# Substitutions in a minibinder against FlgN

The target was the FlgN protein from Syntrophomonadaceae.

Target sequence: MEKLLQDFIETIAKQNQVLERLAALGQEKQELIIAGKVRELDSLIQKEGITVSNLDKMEGARFKLQENLAVQLGFKAEEFSAKKLLAWVREGCPELYPALEEVINQLDYCLIRLKAINSHNHELIDQSLVFIGEIQSLFNGDVAGIYSDKGLQSDEFESRPRLNLLDKKI

Starting binder sequence: MYRRFRRGFPRTARRIRRVYRYYRNGGRPPDDSDDPDDPTNPENPINRRLMFEILKLYSQAIPFLILMMLDFVYNLRPLAQ

Structure prediction before any mutation:
Amino acid sequence: MEKLLQDFIETIAKQNQVLERLAALGQEKQELIIAGKVRELDSLIQKEGITVSNLDKMEGARFKLQENLAVQLGFKAEEFSAKKLLAWVREGCPELYPALEEVINQLDYCLIRLKAINSHNHELIDQSLVFIGEIQSLFNGDVAGIYSDKGLQSDEFESRPRLNLLDKKI
Amino acid sequence: MYRRFRRGFPRTARRIRRVYRYYRNGGRPPDDSDDPDDPTNPENPINRRLMFEILKLYSQAIPFLILMMLDFVYNLRPLAQ
């Protein structure tokens, strides 16, 4: 019992470290998206992918330990929660209660913070993809044809080499 | 909720891996060239779009993990059904 609970605490502590890493990557991602720093974003994609994979493995391990704890404590799987576990540990294993409470409180904080950062980045990424799609459609003639091409070239879009390279010789 | 998110995560992860592998294998590692038309250059318009698609896939995958762990913290299963 104590070993299983110690392993559970350790897994959450490791998840908290990875969640903080993901939050830091998420804040860096936001800055790079806004600044348009493509090479740094390419490097960040690799780091984020590795970190997400690590978190997924740890979550699988945490859930397995949770199932084993629920069986040993006589909890129904659907009733297992941080509150129920803390209540049991306070009486049944009080020496581990402070450590369990600390990692759970930190987990709550890390998850809420990451959720906010990730939600904001999702909006920024969607906006970027919409803009890229509009530019591509504009220069591929998908936007209702010839009249848009005439008006869009007179719009104050900066004359950049790529915009000048799009097929205007229809 | 947990079971629905867990079922979706492997498909999302496979899609991300496929898109990322295509991005990396369609070009060699980006070289130091500033030529925007180089197929290995991340600033190439096609690579830029693919990069943002990969970013989108990751930003969609992270909520699955968050919700699985939040279910433990708050017991969200009764609320999510």
């Amino acid at each position: 019992m104590e070993k299983l609970l110690q392993d559970f605490i350790e897994t959450i502590a490791k998840q908290n470290q990875v969640l903080e890493r993901l939050a830091a990557l998420g804040q860096e991602k936001q800055e790079l998206i806004i600044a348009g720093k493509v090479r740094e974003l390419d490097s960040l994609i690799q780091k984020e992918g590795i970190t997400v994979s690590n978190l997924d493995k740890m979550e699988g391990a945490r859930f397995k330990l949770q199932e084993n704890l629920a069986v040993q404590l006589g909890f129904k799987a659907e009733e297992f929660s941080a509150k129920k576990l803390l209540a049991w540990v306070r009486e049944g294993c009080p020496e581990l209660y402070p450590a369990l409470e600390e990692v759970i409180n930190q987990l709550d904080y890390c998850l809420i913070r990451l959720k906010a950062i990730n939600s904001h980045n999702h909006e920024l990424i969607d906006q970027s993809l919409v803009f890229i799609g509009e530019i591509q459609s504009l220069f591929n003639g998908d936007v209702a044809g010839i009249y848009s091409d005439k008006g869009l070239q007179s719009d104050e879009f900066e004359s950049r080499p790529r915009l000048n390279l799009l097929d205007k010789k229809i | 909720m947990y079971r629905r998110f867990r079922r979706g995560f492997p498909r999302t992860a496979r899609r991300i891996r496929r898109v990322y592998r295509y991005y990396r294998n369609g070009g060699r590692p980006p070289d130091d060239s500033d030529d925007p038309d180089d197929p290995t250059n991340p600033e190439n318009p096609i690579n830029r779009r693919l990069m943002f698609e990969i970013l989108k896939l990751y930003s969609q995958a992270i909520p699955f993990l968050i919700l699985m762990m939040l279910d433990f913290v708050y017991n969200l299963r009764p609320l999510a059904q």

All structures and binding effects described here were predicted by computation, and none was measured.

## P45Y

The first candidate put tyrosine in place of Pro45, a residue in the binder's second helix that only grazed the target's Gln136. It ranked lower than the starting design, which remained the running best.

Tyr45 lay against target Ile135, but the binder shifted, gaining some contacts and losing others, including that of its Phe9 with target Asp56. The bulkier ring may have unsettled the wider fit.

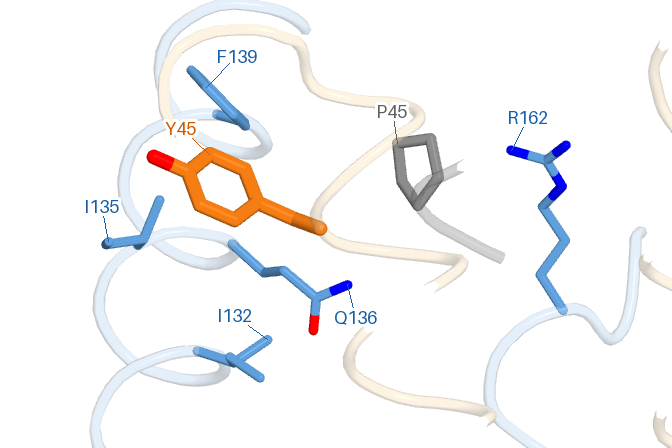
P45Y near target Ile132, Ile135 and Gln136, with the old side chain in gray, the new one in orange and target residues in blue. The close-ups each come from a single predicted structure, whose polar contacts are dashed; only those that persist from model to model count as bonds in the text.

## E43D and K56P

Binder Glu43, in a loop, had touched target Val38, while Lys56, in the second helix, had rested on target Ile125 and Leu129 and formed a salt bridge with Asp126. Changing them to aspartate and proline brought a predicted loss, and neither was kept.

Asp43 paired with target Arg39, but Pro56 retained only Ile125, and the binder shifted and lost contact with target Asn118. Proline removes the charge and tends to distort helices, making it the likelier cause, although the effects were not separated.

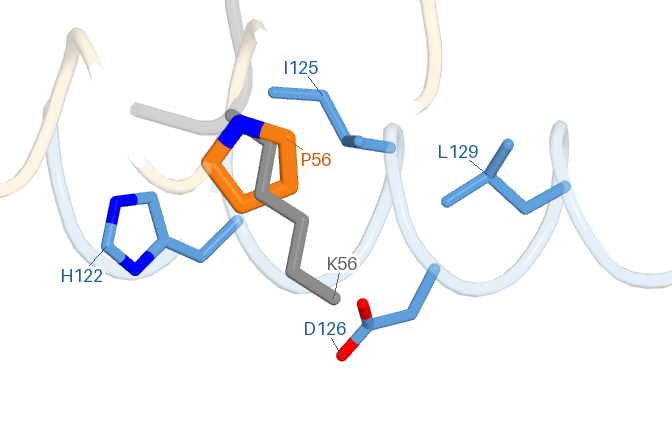
K56P with target His122, Ile125, Asp126 and Leu129.

## E53M

Methionine replaced Glu53, a second-helix residue that had leaned on target Leu129. The candidate ranked lower and was set aside.

Met53 hardly reached Leu129, although binder Arg48 and Phe52 picked up contacts. A more hydrophobic side chain did not pack better here, and the contacts gave no clear account of the loss.

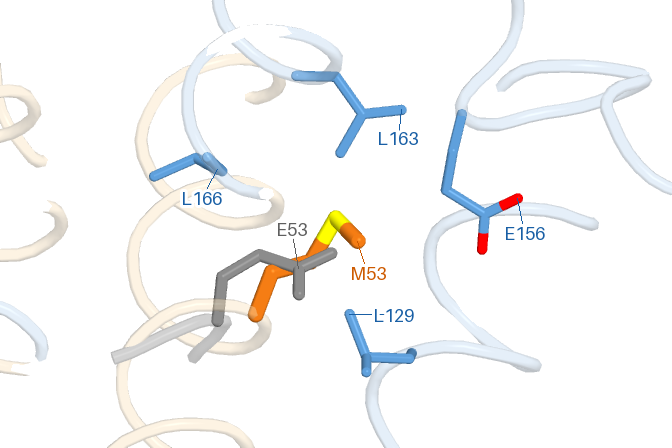
E53M with target Leu129, Glu156, Leu163 and Leu166.

## R6K and F72T

This candidate changed Arg6 in the first helix to lysine and Phe72 in the second to threonine. Arg6 had formed a salt bridge with target Asp56. Phe72 had filled a target pocket lined by Phe8, Ile12, Arg62, Phe80, Ser81, Ala82, Ile104 and Leu107, with a backbone hydrogen bond to Ala82. The predicted loss was large, and the starting design stayed.

The binder could no longer be placed reliably. Small, polar threonine probably suited the largely hydrophobic pocket poorly, but R6K may have contributed.

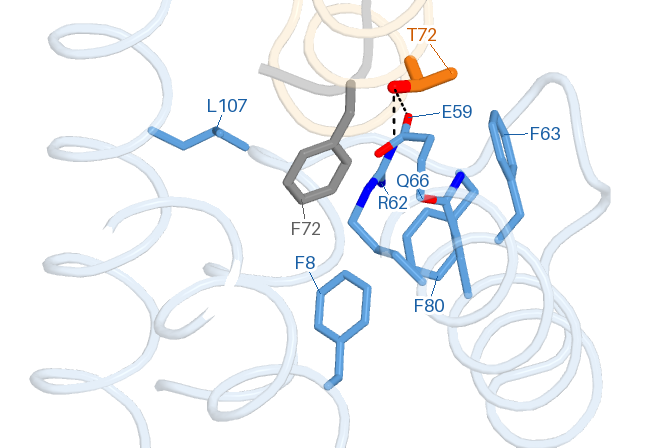
F72T among target residues including Phe8, Arg62, Phe80 and Leu107.

## Y20M and Y74F

Binder Tyr20, in the first helix, had lain against target Ile45 and Gln46, and Tyr74, at the end of the second, had touched and hydrogen-bonded to target Asp108. With methionine and phenylalanine in their places, the candidate ranked far lower and was dropped.

No dependable model of the complex emerged. Losing the ring at position 20, the hydroxyl at position 74, or both could have been responsible.

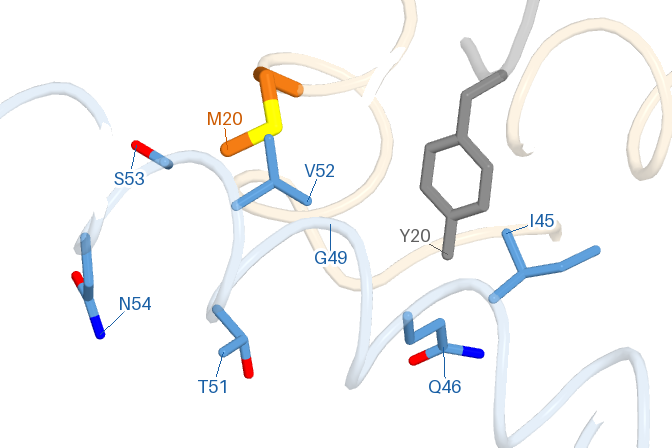
Y20M, laid onto the earlier design's pose, near target Ile45, Gln46 and Gly49.

## I66D

Aspartate replaced Ile66, which had nestled from the second helix against target Leu111, Leu114 and Lys115. The result was a predicted loss, leaving the running best unchanged.

The binder adopted a different pose, in which Asp66 had no lasting contact with the target. Burying a carboxylate beside the leucines probably cost more than Lys115 could repay.

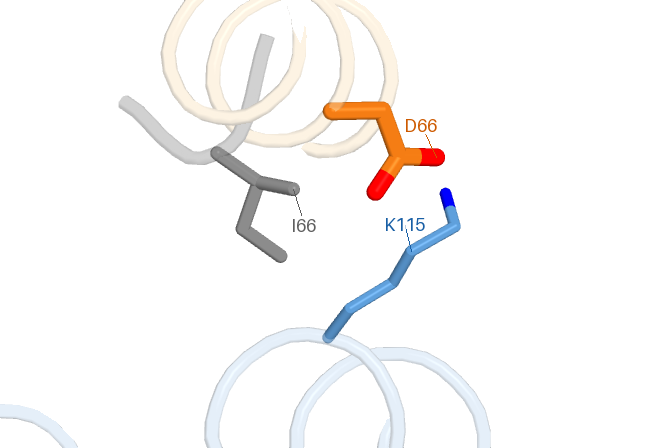
I66D near target Lys115, with the old binder laid onto the new pose.

## P45D and M51W

In the second helix, Pro45 became aspartate and Met51 became tryptophan. The proline had brushed target Gln136, and the methionine had covered target Val38, Leu41, Asp42 and Ile45. This pair ranked lower and was not carried forward.

Asp45 skimmed target Ile132 and Gln136, while Trp51 kept Val38 and Asp42 but lost Leu41 and Ile45. The rigid indole may have been too large for this patch, though removing Pro45 could also have mattered, as it may have in P45Y.

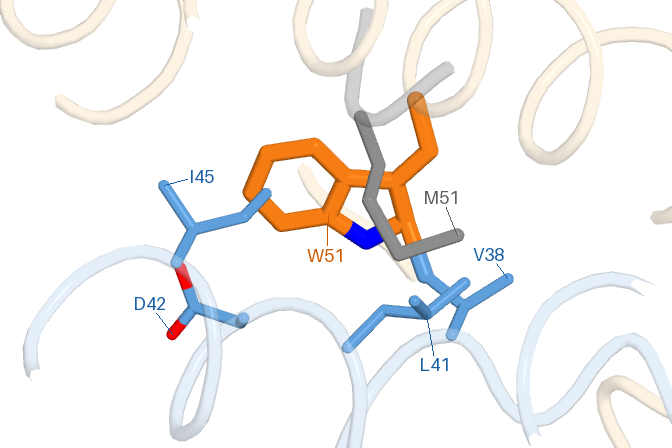
M51W with target Val38, Leu41, Asp42 and Ile45.

## T40V

Thr40, a binder loop residue with no persistent target contact, was changed to the similarly shaped but nonpolar valine. The candidate ranked higher and became the running best.

Val40 made no steady contact either, but nearby binder Pro42 now reached target Val38. The benefit may have been indirect, through the conformation of the loop.

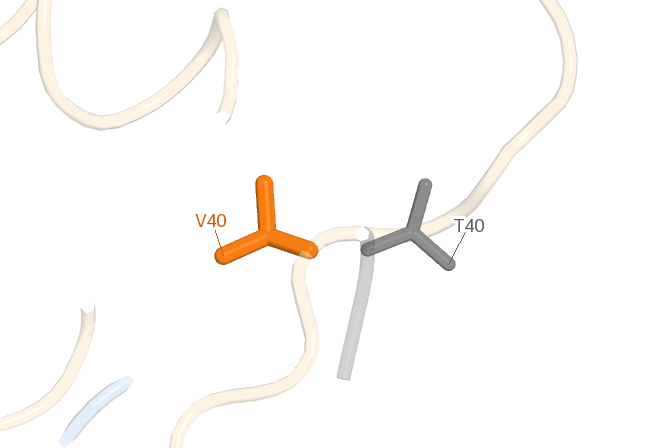
T40V, with no target residue close enough to be drawn.

## S59P

Proline replaced Ser59, midway along the second helix. The serine had touched and hydrogen-bonded to target His122, and its backbone had hydrogen-bonded to target Asn118. A large predicted loss followed, so the T40V design stood.

The binder's position on the target became uncertain. Proline lacks both serine's hydroxyl and the backbone NH that sustains a helix, so it probably disrupted the middle of the binding surface.

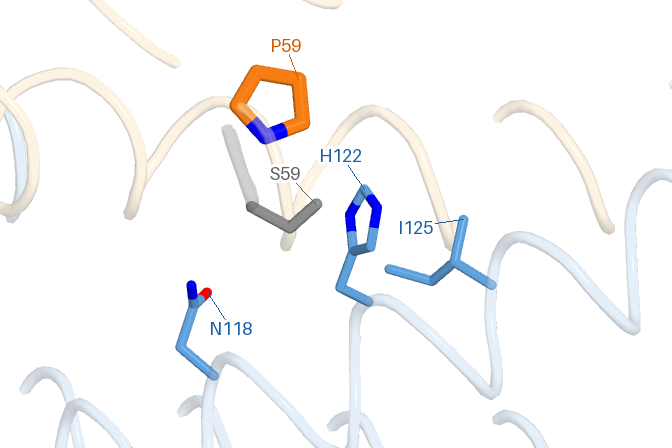
S59P, laid onto the earlier design's pose, with target Asn118, His122 and Ile125.

## F9R and K56I

Phe9 in the first helix became arginine, and Lys56 became isoleucine. In the running best, Phe9 had rested on target Val52 and Asp56, while Lys56 had touched target His122 and Leu129 and paired with Asp126. The candidate ranked far lower and was discarded.

Arg9 found no stable partner, and Ile56 met Ile125 and Leu129 without the salt bridge. The binder shifted, and its Tyr2, Arg6 and Tyr23 lost polar bonds to the target. This suggested a loosened first helix, but either substitution could have driven the loss.

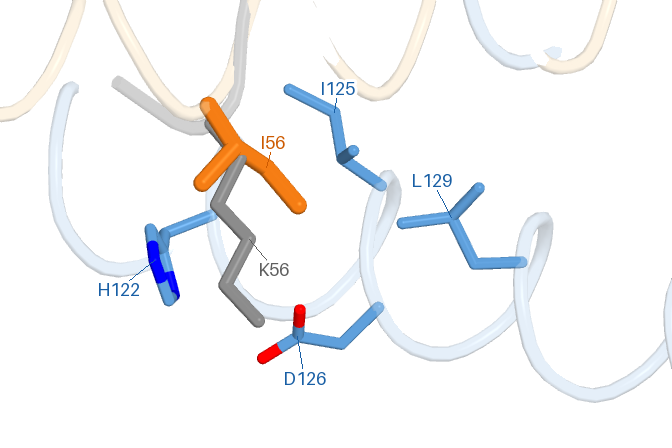
K56I with target His122, Ile125, Asp126 and Leu129.

## M51L and M69L

Two second-helix methionines were changed to leucine. Met51 had contacted target Val38, Leu41, Asp42 and Ile45, and Met69 had contacted target Leu19, Leu55 and Leu111. Together they gave a predicted gain and joined T40V in the running best.

Leu51 kept the hydrophobic partners and let go of Asp42, while Leu69 lay against target Glu59, Arg62, Leu107 and Leu111. Binder Leu55 also reached target Leu41. Leucine is less flexible than methionine and may have packed at a smaller cost in lost motion, but neither substitution could be credited alone.

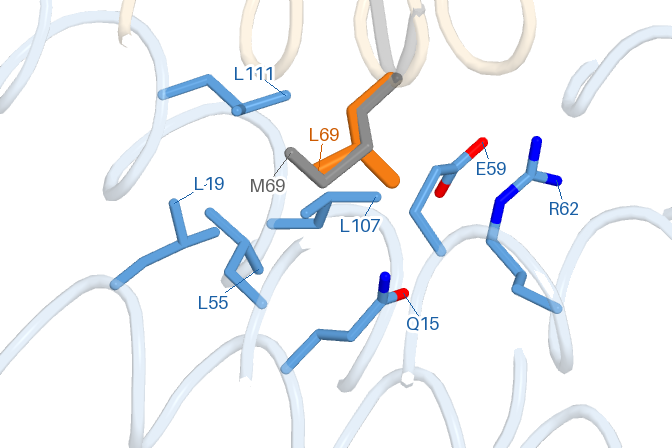
M69L among target residues including Leu19, Leu55, Glu59, Arg62, Leu107 and Leu111.

## L65Y

Tyrosine replaced Leu65, a second-helix residue that had sat against target Leu55 and Asp56. The candidate ranked lower, and leucine was retained.

Tyr65 kept those partners, reached target Glu59 and hydrogen-bonded to Asp56. Further contacts appeared elsewhere, although binder Ile62 lost target Val52. The contacts did not readily explain the result; the cost of stripping water from the new polar pair may have outweighed its benefit.

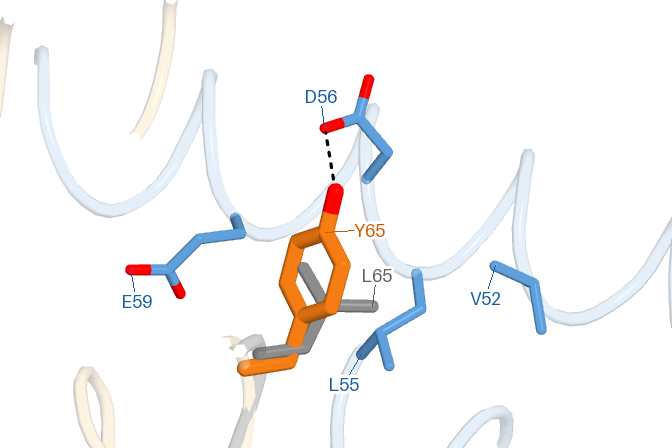
L65Y with target Val52, Leu55, Asp56 and Glu59.

## F72V

Binder Phe72, which had occupied the pocket around target Phe8, Ile12, Phe80 and Leu107, was changed to valine on its own. The predicted loss was large, and the substitution was rejected.

Val72 touched only target Arg62, and the backbone bond to Ala82 disappeared. Binder Leu65 and Leu69 also lost contacts. Hydrophobicity alone appeared insufficient: valine, like the threonine tried earlier, was probably too short to fill the pocket.

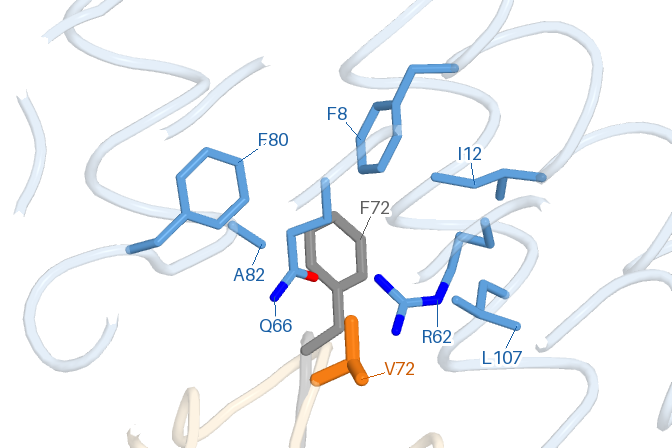
F72V among target residues including Phe8, Ile12, Arg62, Phe80 and Ala82.

## P10R

Arginine replaced Pro10, which lay in the first helix without a steady target contact. This candidate ranked higher and took over as the running best.

Arg10 did not engage the target either, so the contacts offered no explanation. Removing a proline may have stabilized the helix that presented the binder's Arg6 and Phe9.

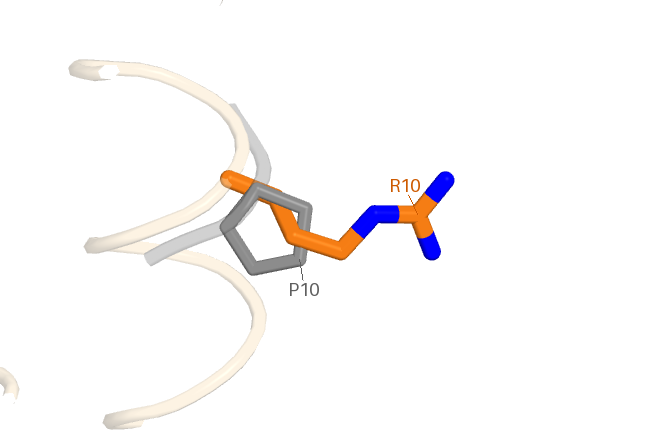
P10R, with no target residue near enough to be drawn.

## K56Q and V73L

In the second helix, Lys56 became glutamine and Val73 became leucine. The lysine had touched target His122 and Leu129 and formed the salt bridge with Asp126, and the valine had met target Leu107 and Asp108. The candidate ranked about level with the running best, which was kept.

Gln56 lay against target Ile125 and Leu129 and hydrogen-bonded to Asp126, while Leu73 kept valine's partners. Binder Glu53 and Tyr74 lost some packing. Both replacements may have preserved what mattered, although opposing effects could have cancelled.

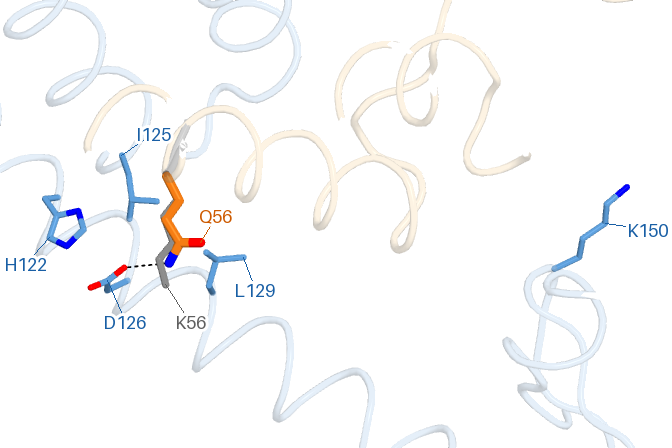
K56Q with target residues including His122, Ile125, Asp126 and Leu129.

## P10R, T40V, M51L and M69L together

The best design overall carried these four substitutions. It ranked far higher than the start, and its interface was predicted with confidence.

Final binder sequence: MYRRFRRGFRRTARRIRRVYRYYRNGGRPPDDSDDPDDPVNPENPINRRLLFEILKLYSQAIPFLILMLLDFVYNLRPLAQ

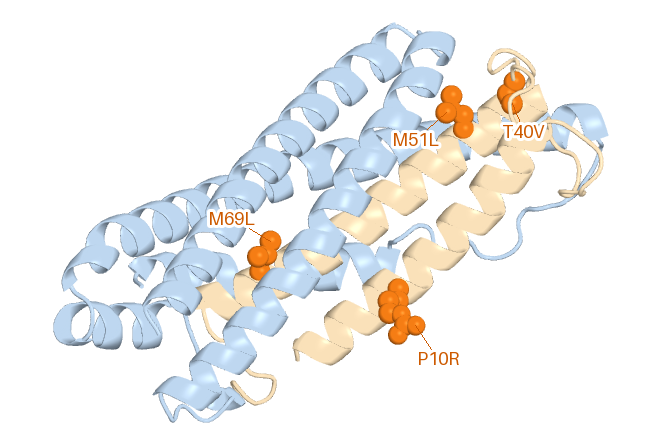
The whole final complex, with the target in pale blue, the binder in pale orange and side chains that differ from the start as orange spheres.

## What the predictions favored

The predictions favored an unbroken second helix carrying most of the interface. The clearest preference was for a large hydrophobic ring at binder position 72, filling the pocket around target Phe8, Ile12 and Phe80. Medium-sized aliphatic side chains suited position 51 against target Val38, Leu41 and Ile45, position 65 against target Leu55, and positions 66 and 69 around target Leu111.

Among polar contacts, the favored designs kept binder Ser59 beside target Asn118 and His122, and a side chain at position 56 able to bond with target Asp126. They also kept binder Arg6, Phe9, Tyr20 and Tyr74, though these, like positions 51, 56 and 69, were changed only in pairs. Away from direct contact, arginine at position 10 and valine at position 40 were preferred.

The predictions argued against proline in the middle of the second helix, a small residue at 72, a negative charge at 66, tyrosine at 65 and possibly tryptophan at 51. The replacements tried for binder Pro45 and Glu53 were also disfavored, and added contacts alone did not ensure stronger predicted binding.